# Fitting a helical minibinder to a DUF3016 domain-containing protein

How can a binder cover greasy side chains without stranding the polar groups beside them? This site, on a DUF3016 domain-containing protein from Pseudoalteromonadaceae, mixes leucine and phenylalanine with serine, asparagine, lysine and aspartate, which need partners if they lose their water.

Target sequence: MFKRIPLYAAALLLSFTSFNGWAQSNPTTDNYQDKSEFPSELMTVWELDAPASIEYAKKSANWNDSFAKLMTKLIATNKNVRYQFENNSLISFYNDSRQQLAIHLNKQTTRFYLFEFQQAGKPAELKIEKAAGGRINMQADGLLGYQFLLWKKRRERLSGV

Starting binder sequence: GFKPLFLLIKELNRLKFEFLKEVLKKKIKNGKATEEDLENFIKTYKELIKDFEDIYKNSKDYKEFIENYQGFLPKLKAFMKMAQ

Structure prediction before any mutation:
Amino acid sequence: MFKRIPLYAAALLLSFTSFNGWAQSNPTTDNYQDKSEFPSELMTVWELDAPASIEYAKKSANWNDSFAKLMTKLIATNKNVRYQFENNSLISFYNDSRQQLAIHLNKQTTRFYLFEFQQAGKPAELKIEKAAGGRINMQADGLLGYQFLLWKKRRERLSGV
Amino acid sequence: GFKPLFLLIKELNRLKFEFLKEVLKKKIKNGKATEEDLENFIKTYKELIKDFEDIYKNSKDYKEFIENYQGFLPKLKAFMKMAQ
Repeated sequence: MFKRIPLYAAALLLSFTSFNGWAQSNPTTDNYQDKSEFPSELMTVWELDAPASIEYAKKSANWNDSFAKLMTKLIATNKNVRYQFENNSLISFYNDSRQQLAIHLNKQTTRFYLFEFQQAGKPAELKIEKAAGGRINMQADGLLGYQFLLWKKRRERLSGV
Repeated sequence: GFKPLFLLIKELNRLKFEFLKEVLKKKIKNGKATEEDLENFIKTYKELIKDFEDIYKNSKDYKEFIENYQGFLPKLKAFMKMAQ
């Protein structure tokens, strides 16, 4: 199933949604008390926090002119992307495009959530780390440079349907 | 249609390469890496970019390009570790 063609790097998450469809099956052992429980604290809209991302990246100990150029490009690429977690889905918005990724919560601790999704027919991981001030960091293979980005809750919801 | 995405990924990888190259140069000055390490890093980057360009040329559409790029990610990840 195709929606619209994503335009930029933030849409790379969406290209993981190959039409292989769902996470079928990834039987987790503990599976779990299922009627539950997608983490409600994530179930809002997230937007890039550019000042916080720069401060976070400067703590990497290797800040130099090349890294500053990289961060500038990452921020420009992602400034208009929004993410929304819903039950068993990660949805991204960019301009008028909306894309959806089926995800399954595999593990949760006080510091992070670990989700699984299908990437080209193979299991892959999406890690959401909690950061200061209610922010999150998102990481997965194919999300270039996301280890340096922080996302904050957006108070207004996007028009969604 | 997917040429803008190809160019964006290529530019992000180029910027990351320039950053990691400077990290490696500092390690050489501090005696924690060698000039041969830097030469191998640059050579491997050039090979990776050629492979990535071939992925673009050999992909017929956006979907095929994304699938081929996803298969390329482990090689790119291994390359990035060379500068650690």

The 84-residue binder meets the target through its helices 1 and 3. All structures and outcomes here are computed predictions, not measurements, and real binding may differ. Each step mutates the parent, meaning the best design so far, and is compared with it. Residues are the binder's unless marked as the target's.

## Step 1

Leu8 to Pro and Tyr62 to Phe alter residues that rest on target Tyr8 and Ile5, respectively. Put simply, the pair is predicted to make the binder stick far less tightly, and the parent stays. No reliable complex emerges. Proline may disrupt helix 1, although neither mutation is tested alone.

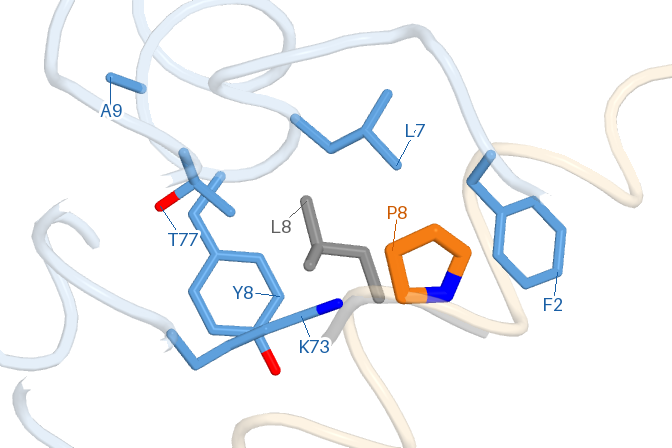
Leu8 to Pro near target Leu7 and Tyr8, with the old side chain gray, the new one orange and target residues blue. Each close-up shows one of several predicted models, with close polar atoms joined by dashes; the discussion ignores those that don't recur across predictions.

## Step 2

Tyr62 to Gln replaces the helix 3 ring lying against target Ile5. Scoring this mutation suggests better binding, and the variant becomes the parent. Gln62 finds no lasting partner. Elsewhere, Phe19 gains contact with target Leu70, while Gln70 loses its hydrogen bond to the backbone of target Ser15. These changes do not clearly explain the gain.

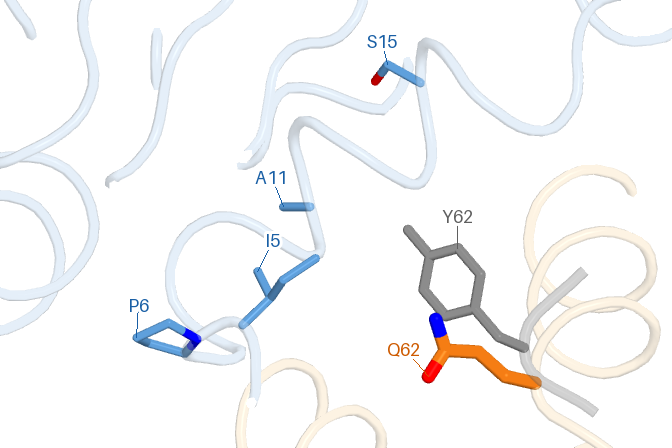
Tyr62 to Gln, with target Ile5, Ala11 and Ser15.

## Step 3

Ile66 to Val shortens a helix 3 residue that has no consistent target contact in this parent. Once it is made, the binder is expected to bind about as before, so the parent is kept. Val66 touches target Leu14, apparently to little effect.

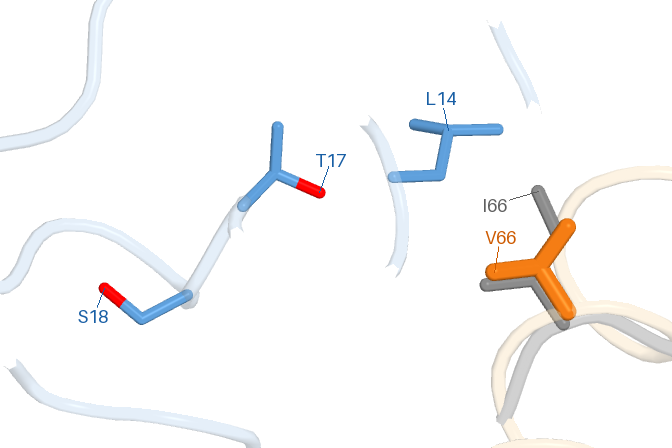
Ile66 to Val, with target Leu14, Thr17 and Ser18.

## Step 4

Phe19 to Ile removes a helix 1 ring nestled against target Asn62, Ser66, Phe67 and Leu70. With isoleucine in place, predicted binding is far weaker than for the parent, so Phe19 stays. Ile19 keeps these neighbors except target Asn62, and Leu8 leaves target Tyr8. A shorter, branched side chain probably cannot match the ring's reach and flat surface.

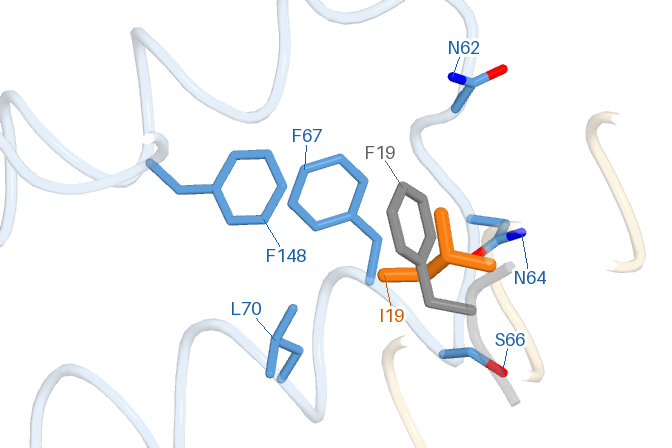
Phe19 to Ile, with target Asn62, Ser66, Phe67 and Leu70.

## Step 5

Two changes are made: Glu22 to Asp and Gln70 to Glu. Glu22 only grazes target Asn64 and Ser66, and Gln70 skims target Gln119 and Ala120. The predicted outcome is essentially no change, and the parent stands.

In a shifted pose, Asp22 hydrogen-bonds to target Ser66, Glu70 meets target Phe16, and Lys26 hydrogen-bonds to target Asn62. Phe19 trades target Asn62 and Ser66 for target Ala61, and Leu8 loses target Tyr8. Gains and losses plausibly cancel.

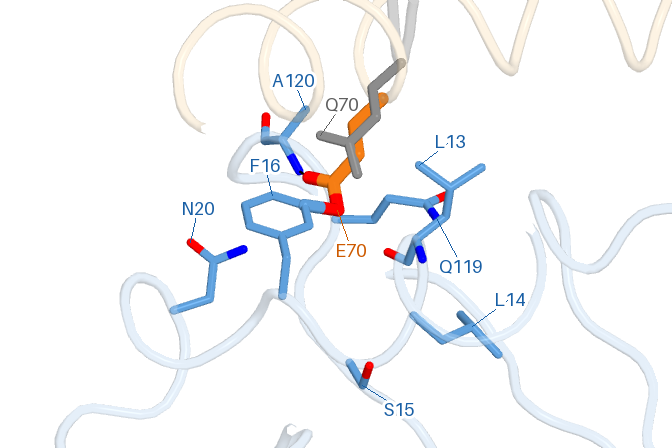
Gln70 to Glu, with target Phe16, Gln119 and Ala120.

## Step 6

Glu22 to Gln removes a charge near target Asn64 and Ser66, while Ile66 to Tyr enlarges a residue lacking a regular partner. Put simply, the modelled binder sticks far less tightly, and both mutations are dropped. It has no dependable pose, so contacts cannot tell us which is responsible.

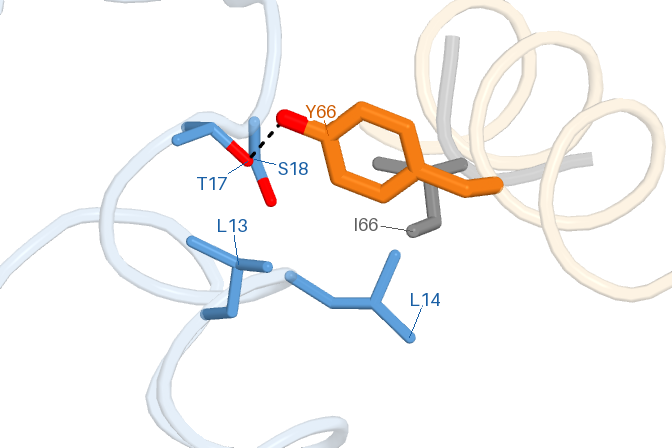
Ile66 to Tyr, with target Leu13, Leu14 and Thr17.

## Step 7

This step combines Leu8 to Gly, Phe19 to Trp, Ile66 to Gln and Leu76 to Phe. Leu8 rests on target Tyr8, Phe19 covers the patch around target Phe67, Ile66 is unengaged, and Leu76 brushes target Leu144. Scoring the set suggests roughly unchanged binding, so the parent remains.

The pose shifts. Trp19 lies against target Ser66, Phe67 and Phe148 and hydrogen-bonds to the backbone of target Asn62, while its own backbone bonds to target Asn64. Gln66 reaches target Thr17, Gly8 and Phe76 make little contact, and Lys26 loses its bond to the backbone of target Ala61. A large aromatic seems acceptable at position 19.

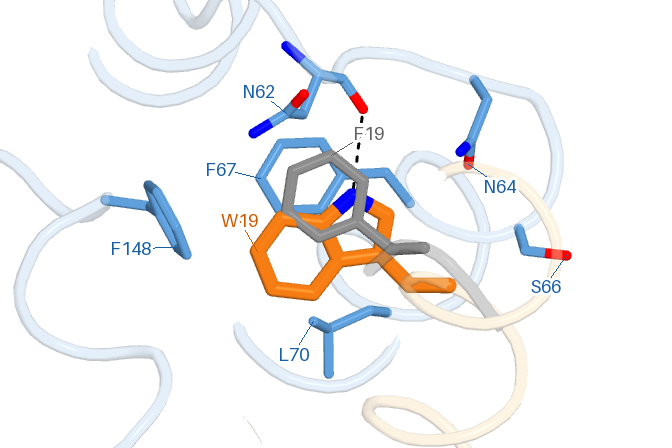
Phe19 to Trp, with target Asn62, Asn64, Phe67 and Phe148.

## Step 8

Here we have Leu12 to Lys, Val23 to Tyr, Ile66 to Phe and Leu76 to Trp. Leu12 contacts target Lys73 and Leu144, Val23 contacts target Asn62, and the others touch little. Once these are introduced, the binder is predicted to bind far more loosely, and none is kept. No convincing arrangement is found. Placing lysine beside a target lysine could be costly, as could the added bulk.

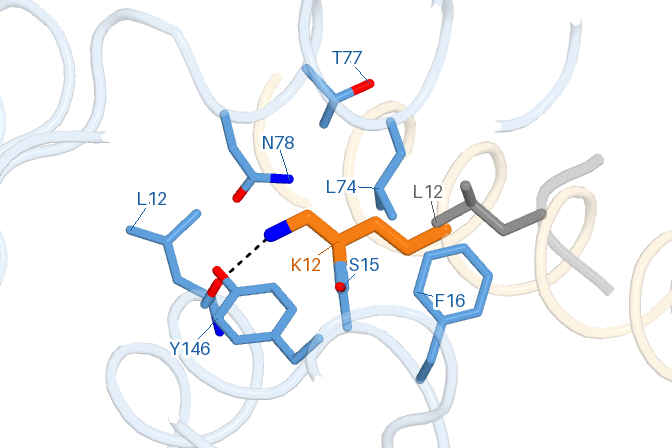
Leu12 to Lys, with target Leu74, Thr77 and Tyr146.

## Step 9

Glu22 to Gln now comes alone, at the fringe of target Asn64 and Ser66. With it in place, computed binding is far weaker than for the parent, which is retained. The binder cannot be placed reliably, so this mutation could by itself account for step 6. Since the two side chains are similar in size, negative charge probably matters, though the light contacts do not show why.

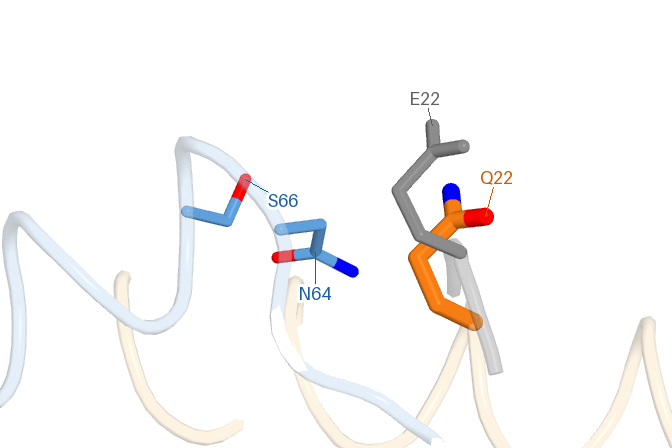
Glu22 to Gln, with target Asn64 and Ser66.

## Step 10

One change is made, Leu12 to Val, where helix 1 presses against target Lys73 and Leu144. The predicted outcome is a steep decline, so Leu12 stays. No trustworthy pose remains. Valine may be too short to reach these neighbors, and it also favors helices less than leucine does.

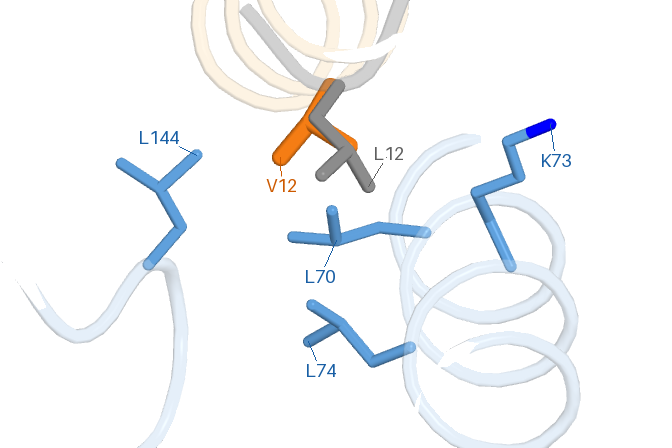
Leu12 to Val, with target Lys73, Leu74 and Leu144.

## Step 11

Leu5 to Tyr, Glu11 to Tyr and Glu18 to Thr alter residues that skim target Leu7, Lys73 and Ser66, respectively, while Ile66 to Glu alters an unengaged one. Put simply, the set is expected to make the binder stick far less tightly, and it is discarded. Without a credible complex, the cause stays unresolved.

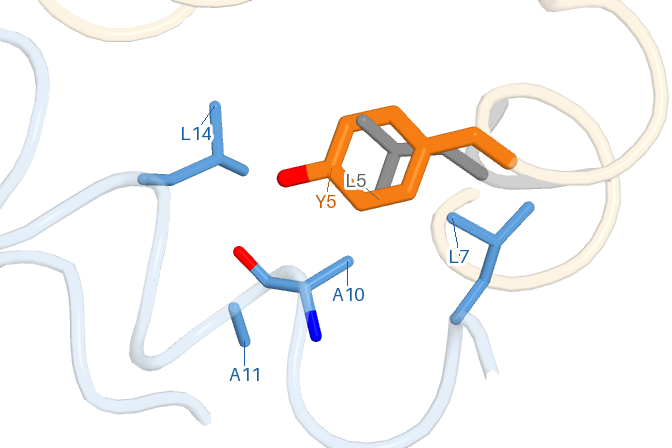
Leu5 to Tyr, laid onto the parent's pose, with target Leu7, Ala10 and Ala11.

## Step 12

Phe19 to Val removes the ring from the patch around target Phe67, and Glu22 to His replaces the acid near target Ser66. Scoring the pair suggests much poorer binding, and the parent holds. Val19 retains only target Phe67, although His22 meets target Asn62 and Asn64, and Leu15 gains target Lys69. Losing either the ring or the charge could explain this, as in steps 4 and 9.

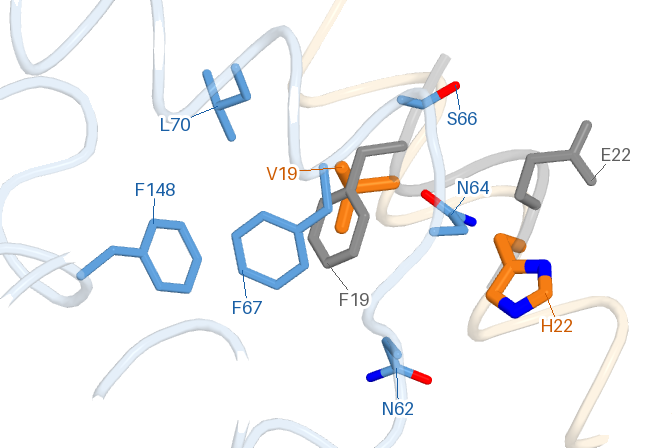
Phe19 to Val and Glu22 to His, with target Asn62, Asn64 and Phe67.

## Step 13

The mutations are Lys16 to Ser, Glu22 to Asp, Gln62 to Tyr and Ile66 to Val. Lys16 brushes target Leu70, Gly145 and Gln147, Glu22 brushes target Asn64 and Ser66, and the others lack stable partners. Once all are made, the binder is predicted to bind more tightly, and this variant becomes the parent.

Asp22 hydrogen-bonds to target Ser66, which Phe19 releases. Ser16 grazes target Leu70, while Tyr62 and Val66 make no persistent contact. The shorter acid may help, as may removing lysine from beside a target leucine, but no mutation is isolated.

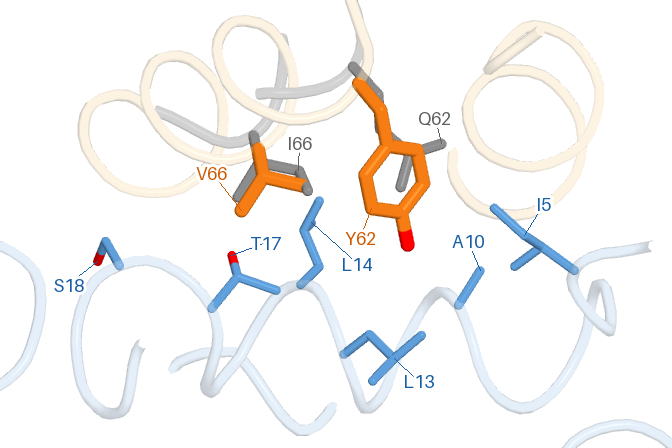
Ile66 to Val and Gln62 to Tyr, with target Ile5, Ala10 and Leu14.

## Step 14

Next come Glu11 to Gly, Leu12 to Phe, Asp22 to Asn and Gln70 to Leu. Leu12 sits against target Lys73 and Leu144, Asp22 bonds to target Ser66, and the others make glancing contacts. With these in place, modelled binding is far weaker than for the parent, so none carries forward. The pose is uncertain. Crowding at position 12, lost charge at 22 and a helix-loosening glycine are all possible causes.

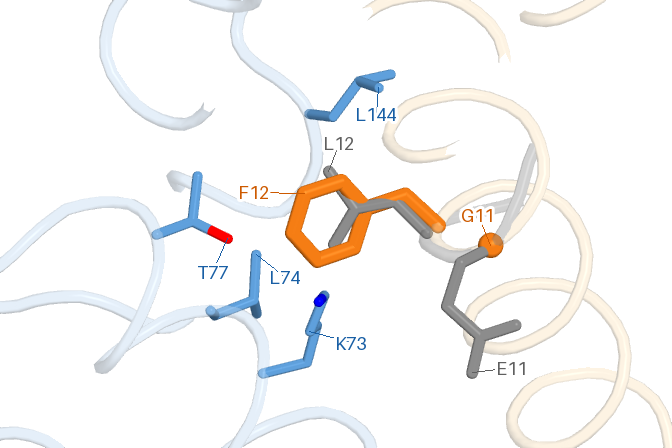
Leu12 to Phe and Glu11 to Gly, laid onto the parent's pose, with target Lys73 and Leu144.

## Step 15

Two residues without firm target contacts are changed: Leu5 to Asn and Tyr62 to Leu. The computed outcome is no appreciable change, and the parent continues. Asn5 just reaches target Ile5 and Leu62 stays unengaged, suggesting that little depends on these side chains here.

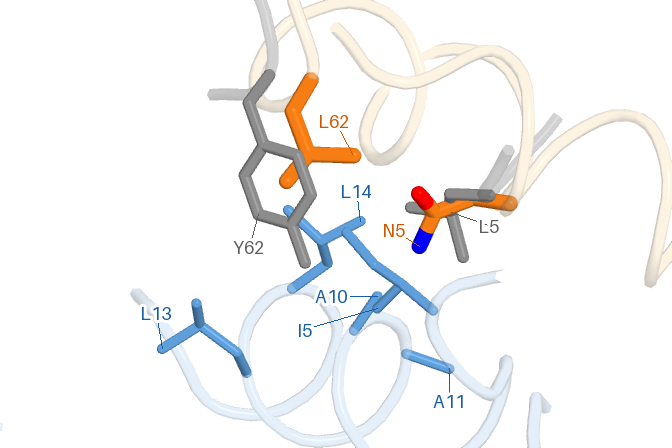
Leu5 to Asn and Tyr62 to Leu, with target Ile5, Ala10 and Leu14.

## Step 16

Ser16 to Phe accompanies Gln70 to Glu. Ser16 scarcely meets target Leu70, and Gln70 skims target Phe16, Thr17 and Ala120. Put simply, the pair is predicted to make the binder stick more tightly, and both are kept.

The binder's Phe16 nestles against target Leu70, Leu144, Gly145 and Phe148, while Glu70 hydrogen-bonds to target Ser18. The ring probably buries nonpolar surface that serine leaves uncovered, although its share cannot be separated from that of the new bond.

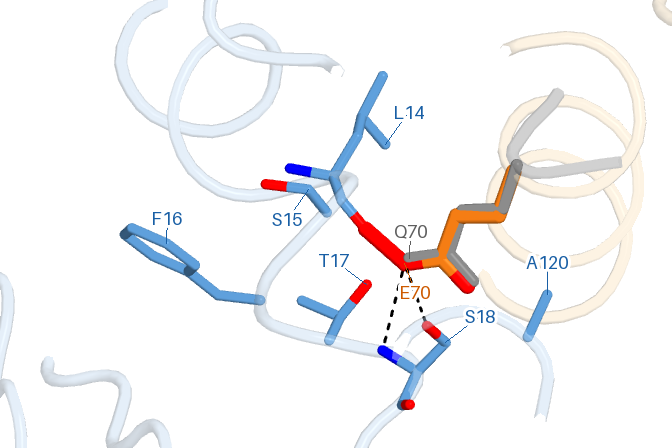
Gln70 to Glu, with target Phe16, Thr17 and Ser18.

## Step 17

Glu70 to Pro replaces the partner of target Ser18, and Leu73 to His replaces a side chain lying on target Asp141 and Gly142. Scoring them suggests poorer binding, so the parent stays. The pose shifts, bringing Tyr62 onto target Leu14, but Pro70 only grazes target Gln119 and His73 has no lasting contact. The lost interactions, or proline straining helix 3, may be responsible.

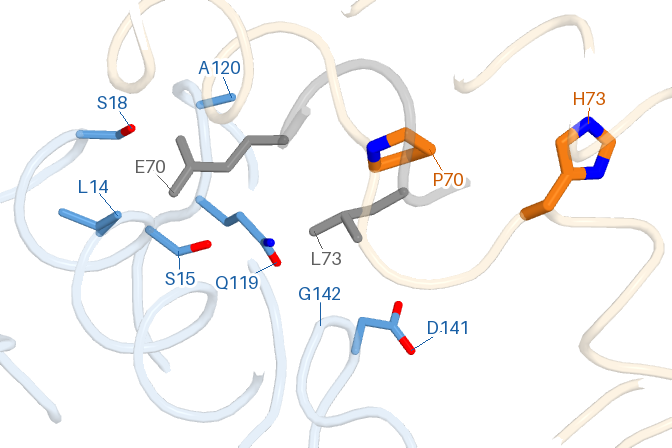
Glu70 to Pro and Leu73 to His, with target Ser18, Gln119, Asp141 and Gly142.

## The resulting design

The best design overall comes from step 16: GFKPLFLLIKELNRLFFEFLKDVLKKKIKNGKATEEDLENFIKTYKELIKDFEDIYKNSKDYKEFVENYEGFLPKLKAFMKMAQ

Its net mutations are Lys16 to Phe, Glu22 to Asp, Ile66 to Val and Gln70 to Glu, with position 62 back at tyrosine. Its predicted binding is far better than that of the start, and its interface is modelled with confidence.

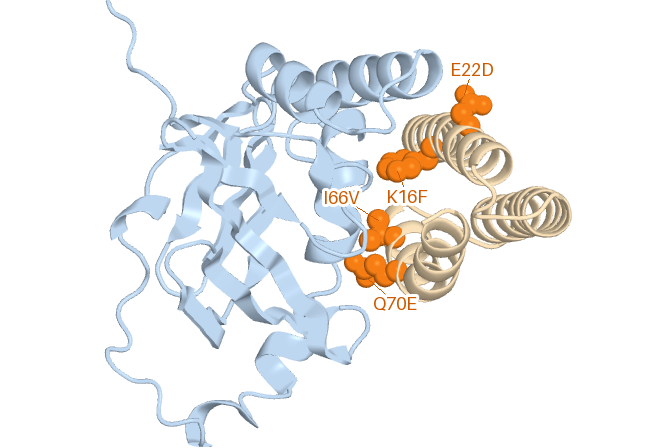
The final complex, with the target pale blue, the binder pale orange and side chains that differ from the start as orange spheres.

## What this target wants from a binder

The predictions favor a nonpolar face on helix 1. Leu12 and Leu15 lie against target Lys73 and nearby leucines, while aromatic rings at positions 16 and 19 share target Leu70 and Phe148. Beside them, an acid is favored at position 22, where aspartate hydrogen-bonds to target Ser66. Single mutations support positions 12, 19 and 22 most directly, while the case for Phe16 rests on a paired change.

On helix 3, the favored design has Glu70 bonding to target Ser18, Leu73 covering target Asp141 and Gly142, and Lys77 forming a salt bridge with target Asp141, though Lys77 is never varied. Positions 62 and 66 appear more permissive.

The predictions argue against shorter, branched side chains at positions 12 and 19, and against neutralizing position 22. Prolines within the helices and aromatics at position 66 also deserve caution, although they appear only in combination with other mutations.